Researcher: The target is an ABC transporter domain-containing protein from Pseudomonadota.

Target sequence: MSGTDAGLPLTLRGIGKRYGDSEVLRGIDLEIAPGACVAVVGRSGCGKSTLLRVIAGLEAADTGTVDSGHAALAAQRDAVRLMFQDARLLPWKRVIDNVALGLGRAGRAQAQAALDAVGLGARGGDWPAALSGGQRQRVALARALVHRPRLLLLDEPLGALDALTRIEMQQLIVQLWRQYGFTLVLVPTMWSRRVRWPIASC

Starting binder: SIDLEEFFKEILEDFKEYYKERGGEDDDDEAYEKMYRAFKRFYKYFEEEGREDITYAELDEFLFEIVEELQ

Here is the predicted structure of the unmutated complex.
């Protein structure tokens, strides 16, 4: 298959969301080409994370639609992955077992390949407690990519990391985005807003 | 998609053994009760919607809940 099938296009039309009296999303329109990288930048608040959660299907929008190509994105939610700022590794599972969650025991080869891709190929047998924060984030990224999602959503992915580790992690994310061809939508942390991402912000 | 029951079986694999070996003074029943509460909360949500599977995005959302419950 060509690399043009790896990324989902994304079309949001009139996305609105309110929590009580607080309108966090006001008629959001957004068009993202397959394989593009888009950074969502704006004022501090929960609206940016809410947008990612609506796209991921973790929150229902009050108004509007979310489509991918000619179909609702809801029909393709298994092609969507959301990675949070916190790595969220299970301490009672080895690194490779954390990456393979949802794949069962048959998925170990796939998990190993994902670990290789994030530079942790030798660490699959380790426990999460043996890892630095940056290494835990690399494991979380491997887990996010192990099913080869076509749309990856990153919610402040670098926020828990020191400055040098943030730079290394951002470079890895860009490398994997180019290599795998998925569509990438991210909410940068305050620190990562000063690091150039390869795409225009909304 | 991920089968919800298989997901929770996978999450719990080796859980009791791990906490028993590392727990020392802590009762593994306490850790199990915390995990059971987290599991019930997630399962109730999907039961109310009549669902038996989760998406990969939902998997990562629930990993946060599980890890936080055990802290």
């Amino acid at each position: 298959m060509s690399g043009t099938d790896a990324g989902l296009p994304l079309t949001l039309r009139g996305i609105g969301k309110r929590y009580g009296d607080s309108e966090v999303l006001r008629g959001i329109d957004l068009e993202i080409a397959p394989g593009a990288c888009v950074a969502v930048v704006g004022r501090s608040g929960c609206g940016k994370s809410t947008l990612l959660r609506v796209i991921a299907g973790l929150e229902a929008a009050d108004t509007g639609t979310v489509d991918s190509g000619h179909a609702a994105l809801a029909a393709q939610r298994d092609a969507v992955r959301l990675m949070f700022q916190d790595a969220r590794l299970l301490p009672w599972k080895r690194v490779i077992d954390n990456v393979a969650l949802g794949l069962g025991r048959a998925g170990r080869a796939q998990a190993q390949a994902a670990l290789d891709a994030v530079g942790l190929g030798a660490r699959g047998g380790d426990w999460p407690a043996a890892l630095s924060g940056g290494q835990r984030q690399r494991v979380a990224l491997a887990r996010a990519l192990v099913h080869r999602p076509r749309l990856l959503l990153l919610d402040e992915p670098l926020g828990a990391l020191d400055a040098l580790t943030r730079i290394e992690m951002q470079q890895l994310i860009v490398q994997l985005w180019r290599q795998y061809g998925f569509t990438l939508v991210l909410v940068p942390t305050m620190w990562s807003r000063r690091v150039r991402w390869p795409i225009a912000s909304c | 998609s991920i089968d919800l029951e298989e997901f929770f079986k996978e999450i719990l694999e080796d859980f009791k053994e791990y906490y028993k070996e590392r727990g020392g003074e802590d009762d593994d029943d306490e850790a199990y009760e915390k995990m059971y509460r987290a599991f019930k909360r997630f399962y109730k949500y999907f039961e109310e919607e009549g669902r038996e599977d989760i998406t990969y995005a939902e998997l990562d959302e629930f990993l946060f809940e599980i890890v936080e419950e055990l802290q």

Modeller: All structures and binding effects here are computed, and none is measured.

Researcher: What do the binder substitutions p.Phe15Gln, p.Asp53Arg, p.Glu61Gln and p.Leu63Ile do together?

Modeller: They are expected to leave affinity about the same, so the starting design stays. In helix 3, Gln61 gives up a salt bridge to target Arg53, while Ile63 keeps leucine's contacts and adds target Arg88. Position 15 still meets target Trp92, and binder position 53 has no steady partner either way.

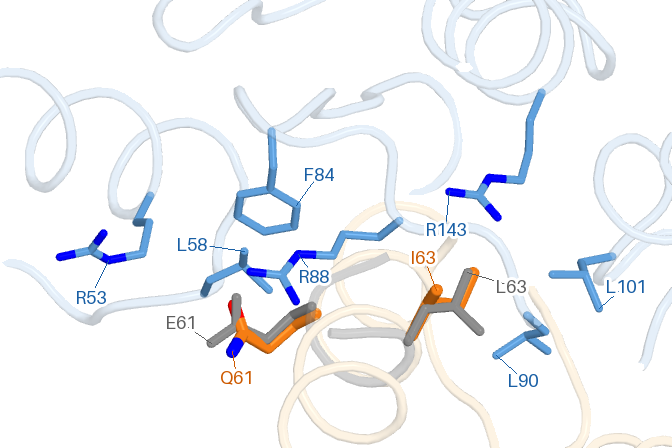
Substitutions p.Leu63Ile and p.Glu61Gln near target Arg53, Arg88 and Leu90, with old side chains gray, new ones orange and target residues blue. Only one of the repeated predictions is pictured each time, with dashes for its possible hydrogen bonds; a bond that most other predictions lack is treated as absent in the text.

Researcher: What about p.Tyr56Glu, p.Glu58Ile, p.Asp60Tyr and p.Phe64Trp?

Modeller: This step is expected to reduce affinity greatly. The original helix 3 residues meet target Leu58, Arg81, Phe84, Arg88 and His147, but the variant cannot be placed reliably, so there are no new contacts to explain the loss.

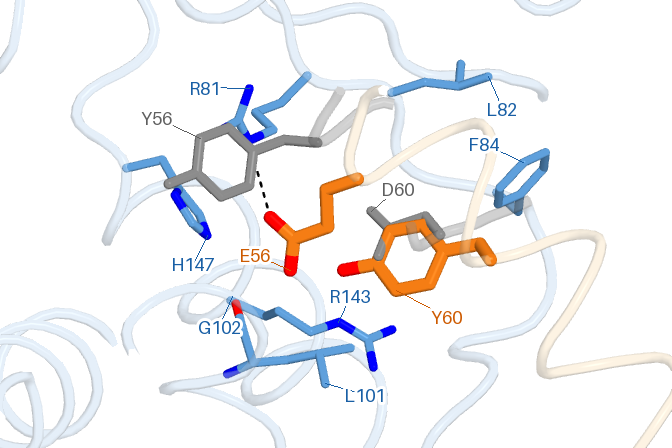
Substitutions p.Tyr56Glu and p.Asp60Tyr, with target Arg81, Phe84 and His147.

Researcher: And p.Ile2Met, p.Ile11Leu, p.Asp60Thr and p.Val67Ile?

Modeller: Again, a large reduction in affinity is expected. Ile11 in helix 1 rests against target Leu90 and Leu101, which leucine only grazes, so side-chain shape may matter there. Thr60 loses aspartate's salt bridge to target Arg81 and its contact with Phe84. Positions 2 and 67 keep their partners, but no single cause is isolated.

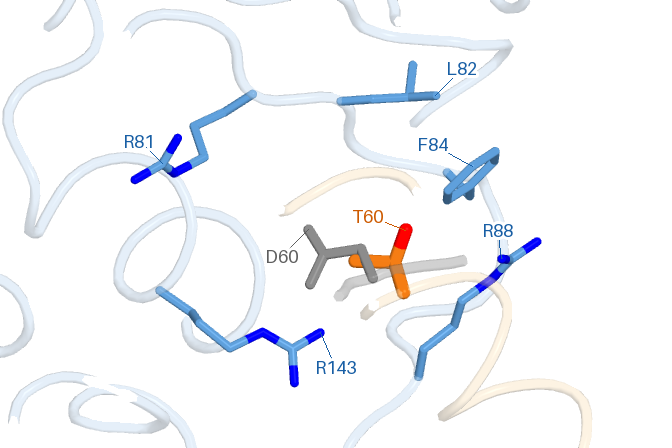
Substitution p.Asp60Thr, with target Arg81, Phe84 and Arg88.

Researcher: How do p.Ser1Gly, p.Tyr56Phe, p.Leu63Tyr and p.Leu70Val fare?

Modeller: They are expected to reduce affinity sharply. Phe56 lacks tyrosine's hydrogen bond to target His147, and the shorter Val70 hardly reaches target Trp92. Tyr63 adds a hydrogen bond to the backbone of target Asn98, though its ring may be too bulky for the site. Gly1 keeps its backbone bond.

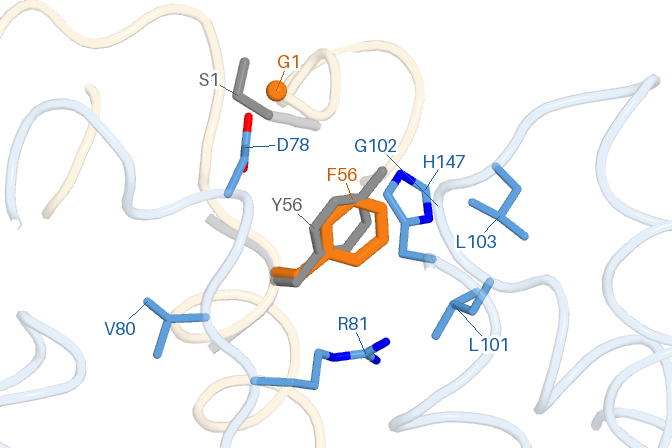
Substitutions p.Tyr56Phe and p.Ser1Gly, with target Asp78, Arg81 and His147.

Researcher: What follows from p.Ser1Gly, p.Asp14Ser, p.Glu21Asn and p.Glu61Gln?

Modeller: These are expected to enhance affinity, and all four carry forward into the best design so far. Asp14 in helix 1 only brushes target Trp92, whereas serine hydrogen-bonds to both Trp92 and Lys93. Gln61 replaces the salt bridge to target Arg53 with a hydrogen bond. Gly1 still bonds to target Asp78 through its backbone, which needs no side chain, and position 21 has no lasting contact. Serine's small hydroxyl plausibly helps, but the credit belongs to the group.

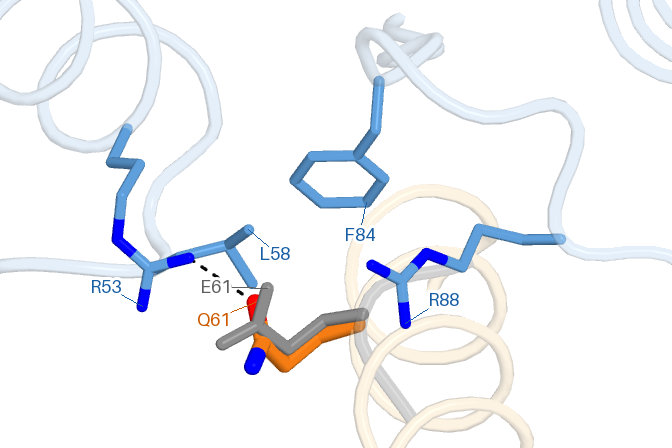
Substitution p.Glu61Gln, with target Arg53, Leu58, Phe84 and Arg88.

Researcher: What does p.Asp28Met do to that design?

Modeller: It is expected to reduce affinity and is dropped. Neither residue at this helix 2 position steadily touches the target. Elsewhere, binder Phe39 and Leu70 lose contact with target Trp92 and Pro91 respectively, while binder Tyr18 gains target Trp127. Direct contacts do not explain the result.

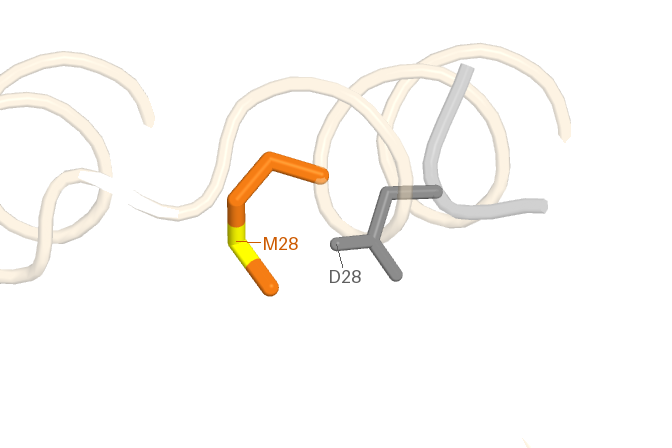
Substitution p.Asp28Met, with no target residue close enough to draw.

Researcher: And p.Phe64Tyr, in helix 3?

Modeller: Expected affinity is essentially unchanged, and phenylalanine stays. Both rings lie against target Phe84 and Arg88, and the backbone hydrogen bond to Arg88 persists. The added hydroxyl finds no partner.

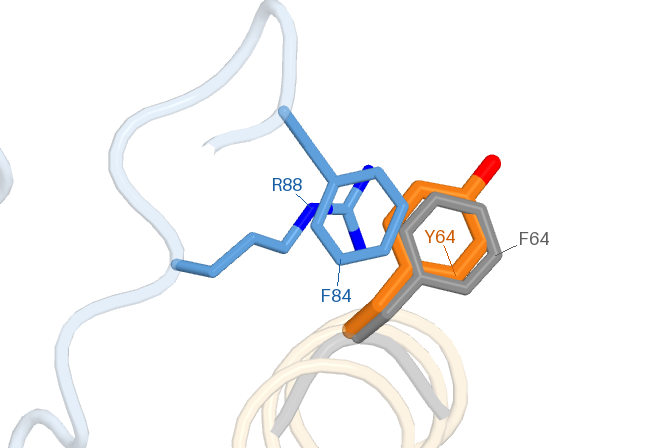
Substitution p.Phe64Tyr, with target Phe84 and Arg88.

Researcher: What about p.Val67Asp, a turn further along?

Modeller: Little change in affinity is expected, so valine stays. Aspartate keeps valine's contact with target Arg88 and adds a salt bridge to it, but also sits near the negative target Asp86. Binder Phe64 loses its backbone bond to Arg88 as well. The gain and the costs may cancel.

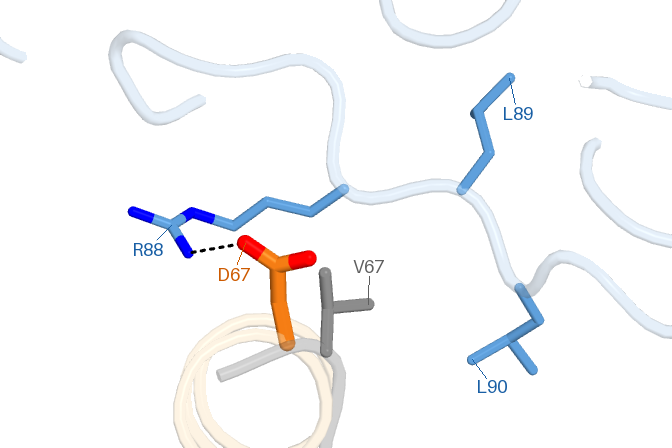
Substitution p.Val67Asp, with target Arg88, Leu89 and Leu90.

Researcher: How does p.Asp60Ser fare?

Modeller: It is expected to reduce affinity and is not kept. Serine preserves the hydrogen bond to the backbone of target Leu82 and touches Phe84, but loses the Arg81 salt bridge. Nearby, binder Tyr56 loses its contacts with target Gly102 and His147. A small polar side chain may offer too little in exchange.

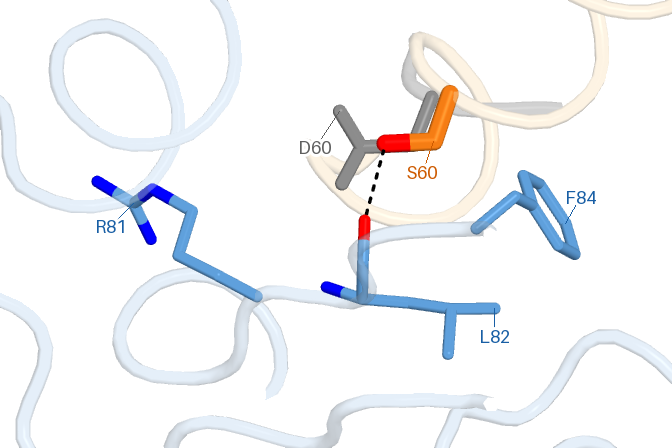
Substitution p.Asp60Ser, with target Arg81, Leu82 and Phe84.

Researcher: And p.Asp60Pro?

Modeller: Proline is expected to enhance affinity, and it joins the best design so far. It gives up both the salt bridge to target Arg81 and the bond to Leu82, settling against Phe84 and Arg88 instead. In helix 1, Glu10 gains contacts with target Leu101 and Gly102, and Ile11 with target Trp92. Since serine and proline both lose the salt bridge, that loss cannot decide the outcome alone. Proline's rigid, nonpolar ring may fit this surface better, and proline is often tolerated near the start of a helix.

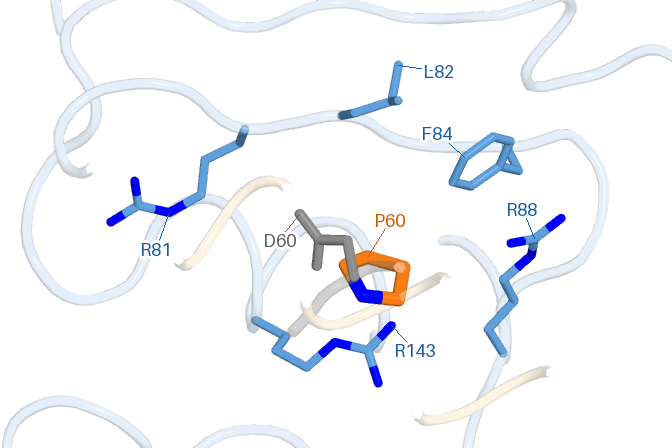
Substitution p.Asp60Pro, with target Arg81, Leu82, Phe84 and Arg88.

Researcher: With Pro60 in place, what does p.Leu63Val do?

Modeller: Affinity is expected to hold about level, and leucine is retained. Valine keeps target Leu90 and trades Leu101 for Leu89, so a smaller hydrophobic side chain seems to find comparable company among these leucines.

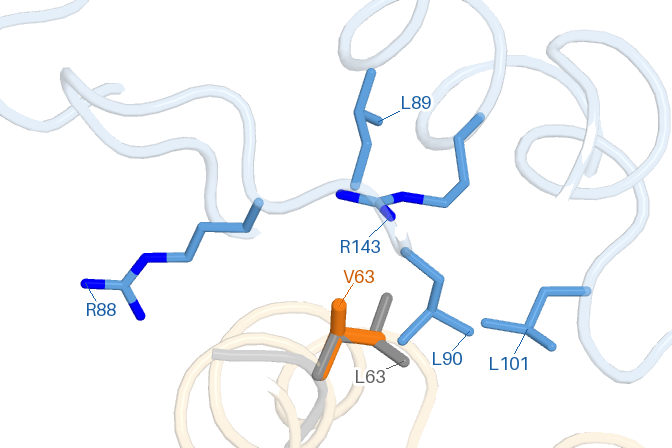
Substitution p.Leu63Val, with target Leu89, Leu90 and Leu101.

Researcher: What about p.Glu10Lys, p.Ile11Lys, p.Ser14Ala and p.Gln61Tyr?

Modeller: Together they are expected to reduce affinity greatly, and no dependable bound arrangement emerges. Beforehand, Glu10 forms a salt bridge with target Lys93, Ile11 touches target Trp92 and Leu101, and Ser14 and Gln61 hydrogen-bond to target Trp92 and Arg88 respectively. The new lysines could repel Lys93 and put charge on a hydrophobic patch, though that is only an inference.

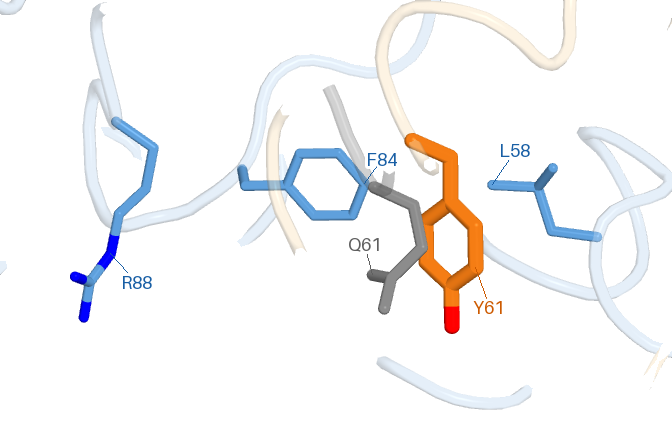
Substitution p.Gln61Tyr, with target Leu58, Phe84 and Arg88.

Researcher: What does p.Phe15Gln do alone?

Modeller: A reduction in affinity is expected, so Phe15 stays in helix 1. Both residues touch target Trp92, but an aromatic ring probably suits the indole better than a polar amide does. The first step included this substitution without a net loss, perhaps because its companions or the different background masked the cost.

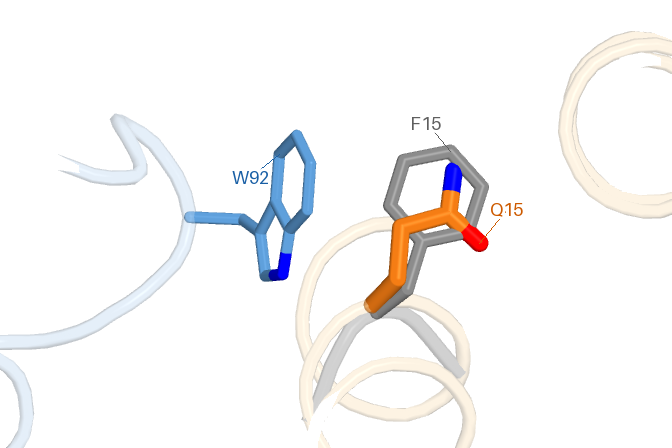
Substitution p.Phe15Gln, with target Trp92.

Researcher: How about p.Gly1Asn, p.Glu58Tyr, p.Gln61His and p.Phe64Met?

Modeller: This step is expected to reduce affinity substantially. The binder shifts, with Tyr58 reaching target Leu82 and Phe84, and Met64 extending to target Leu90, Pro91 and Trp92. Meanwhile, Asn1 loses the hydrogen bond to target Asp78, His61 loses the one to target Arg88, and binder Glu10 lets go of target Lys93, Leu101 and Gly102. The new contacts apparently fail to make up for the disturbed ones.

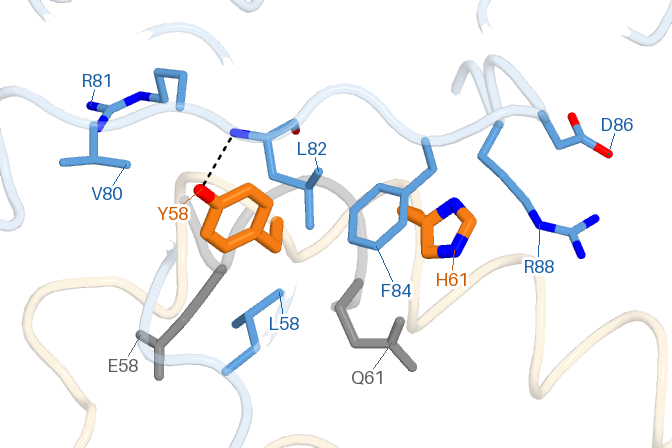
Substitutions p.Glu58Tyr and p.Gln61His, with target Leu58, Leu82, Phe84 and Arg88.

Researcher: And p.Leu63Asp?

Modeller: Aspartate is expected to reduce affinity severely. Leucine sits against target Leu90 and Leu101, whereas the variant has no trustworthy placement. Since the smaller valine is tolerated, the likely problem is burying a charge among nonpolar side chains.

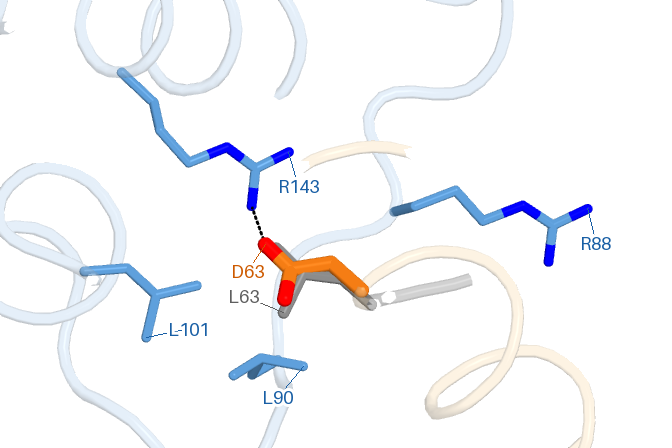
Substitution p.Leu63Asp, with target Arg88, Leu90, Leu101 and Arg143.

Researcher: What does p.Phe64Tyr do in the Pro60 design?

Modeller: No appreciable change in affinity is expected, and it is not adopted. Either ring leans on target Arg88, and the hydroxyl again adds no contact.

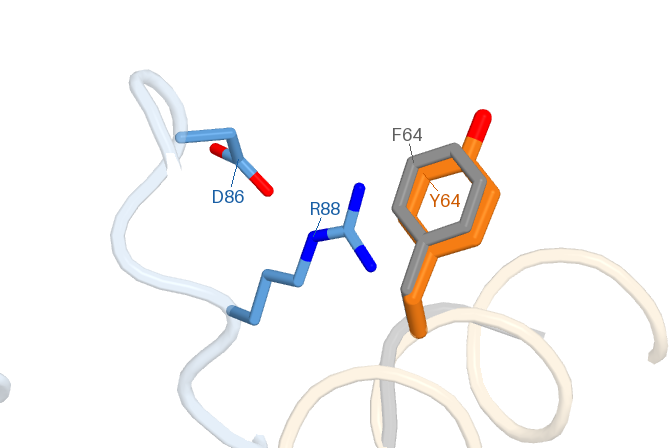
Substitution p.Phe64Tyr, with target Asp86 and Arg88.

Researcher: What about p.Glu10Ala, p.Phe15His, p.Ile66Val and p.Leu70Phe?

Modeller: They are expected to reduce affinity and are discarded. Ala10 loses the salt bridge to target Lys93, the contact with Leu101 and the hydrogen bond to the Gly102 backbone. His15, Val66 and Phe70 all still meet target Trp92, although binder Met35 no longer does. The loss of glutamate and the more polar ring at 15 could both contribute.

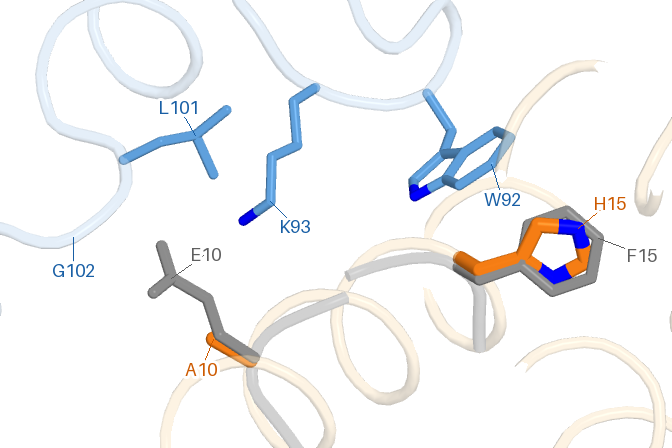
Substitutions p.Glu10Ala and p.Phe15His, with target Trp92, Lys93, Leu101 and Gly102.

Researcher: Which design is best overall?

Modeller: The one carrying p.Ser1Gly, p.Asp14Ser, p.Glu21Asn, p.Asp60Pro and p.Glu61Gln. These are expected to enhance affinity greatly over the start, and the interface is predicted with confidence.

Final binder: GIDLEEFFKEILESFKEYYKNRGGEDDDDEAYEKMYRAFKRFYKYFEEEGREDITYAELPQFLFEIVEELQ

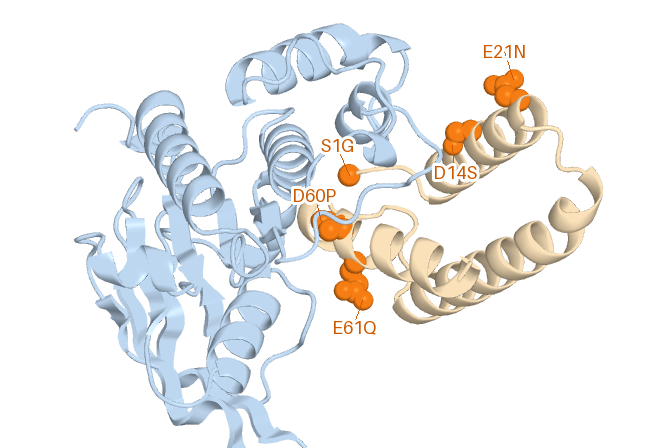
The whole final complex, with the target pale blue, the binder pale orange and side chains that differ from the start as orange spheres.

Researcher: What does this target want from a binder?

Modeller: The predictions favor hydrophobic cover for target Trp92, supplied by binder Ile11, Phe15, Tyr18, Met35, Ile66 and Leu70, and for target Leu90 and Leu101, where binder position 63 takes leucine or valine. Beside target Phe84 and Arg88, they favor proline at 60 over aspartate or serine, and accept phenylalanine or tyrosine at 64. Binder Tyr56 lies against target Arg81 and Leu103.

The favored polar contacts are Glu10 with target Lys93, Ser14 with target Trp92 and Gln61 with target Arg88, though these positions, like 56, change only in groups. The predictions argue against aspartate at 63, glutamine at 15, methionine at 28 and, less certainly, lysines at 10 and 11. A salt bridge added beside a like charge, as at binder position 67, brings no expected gain.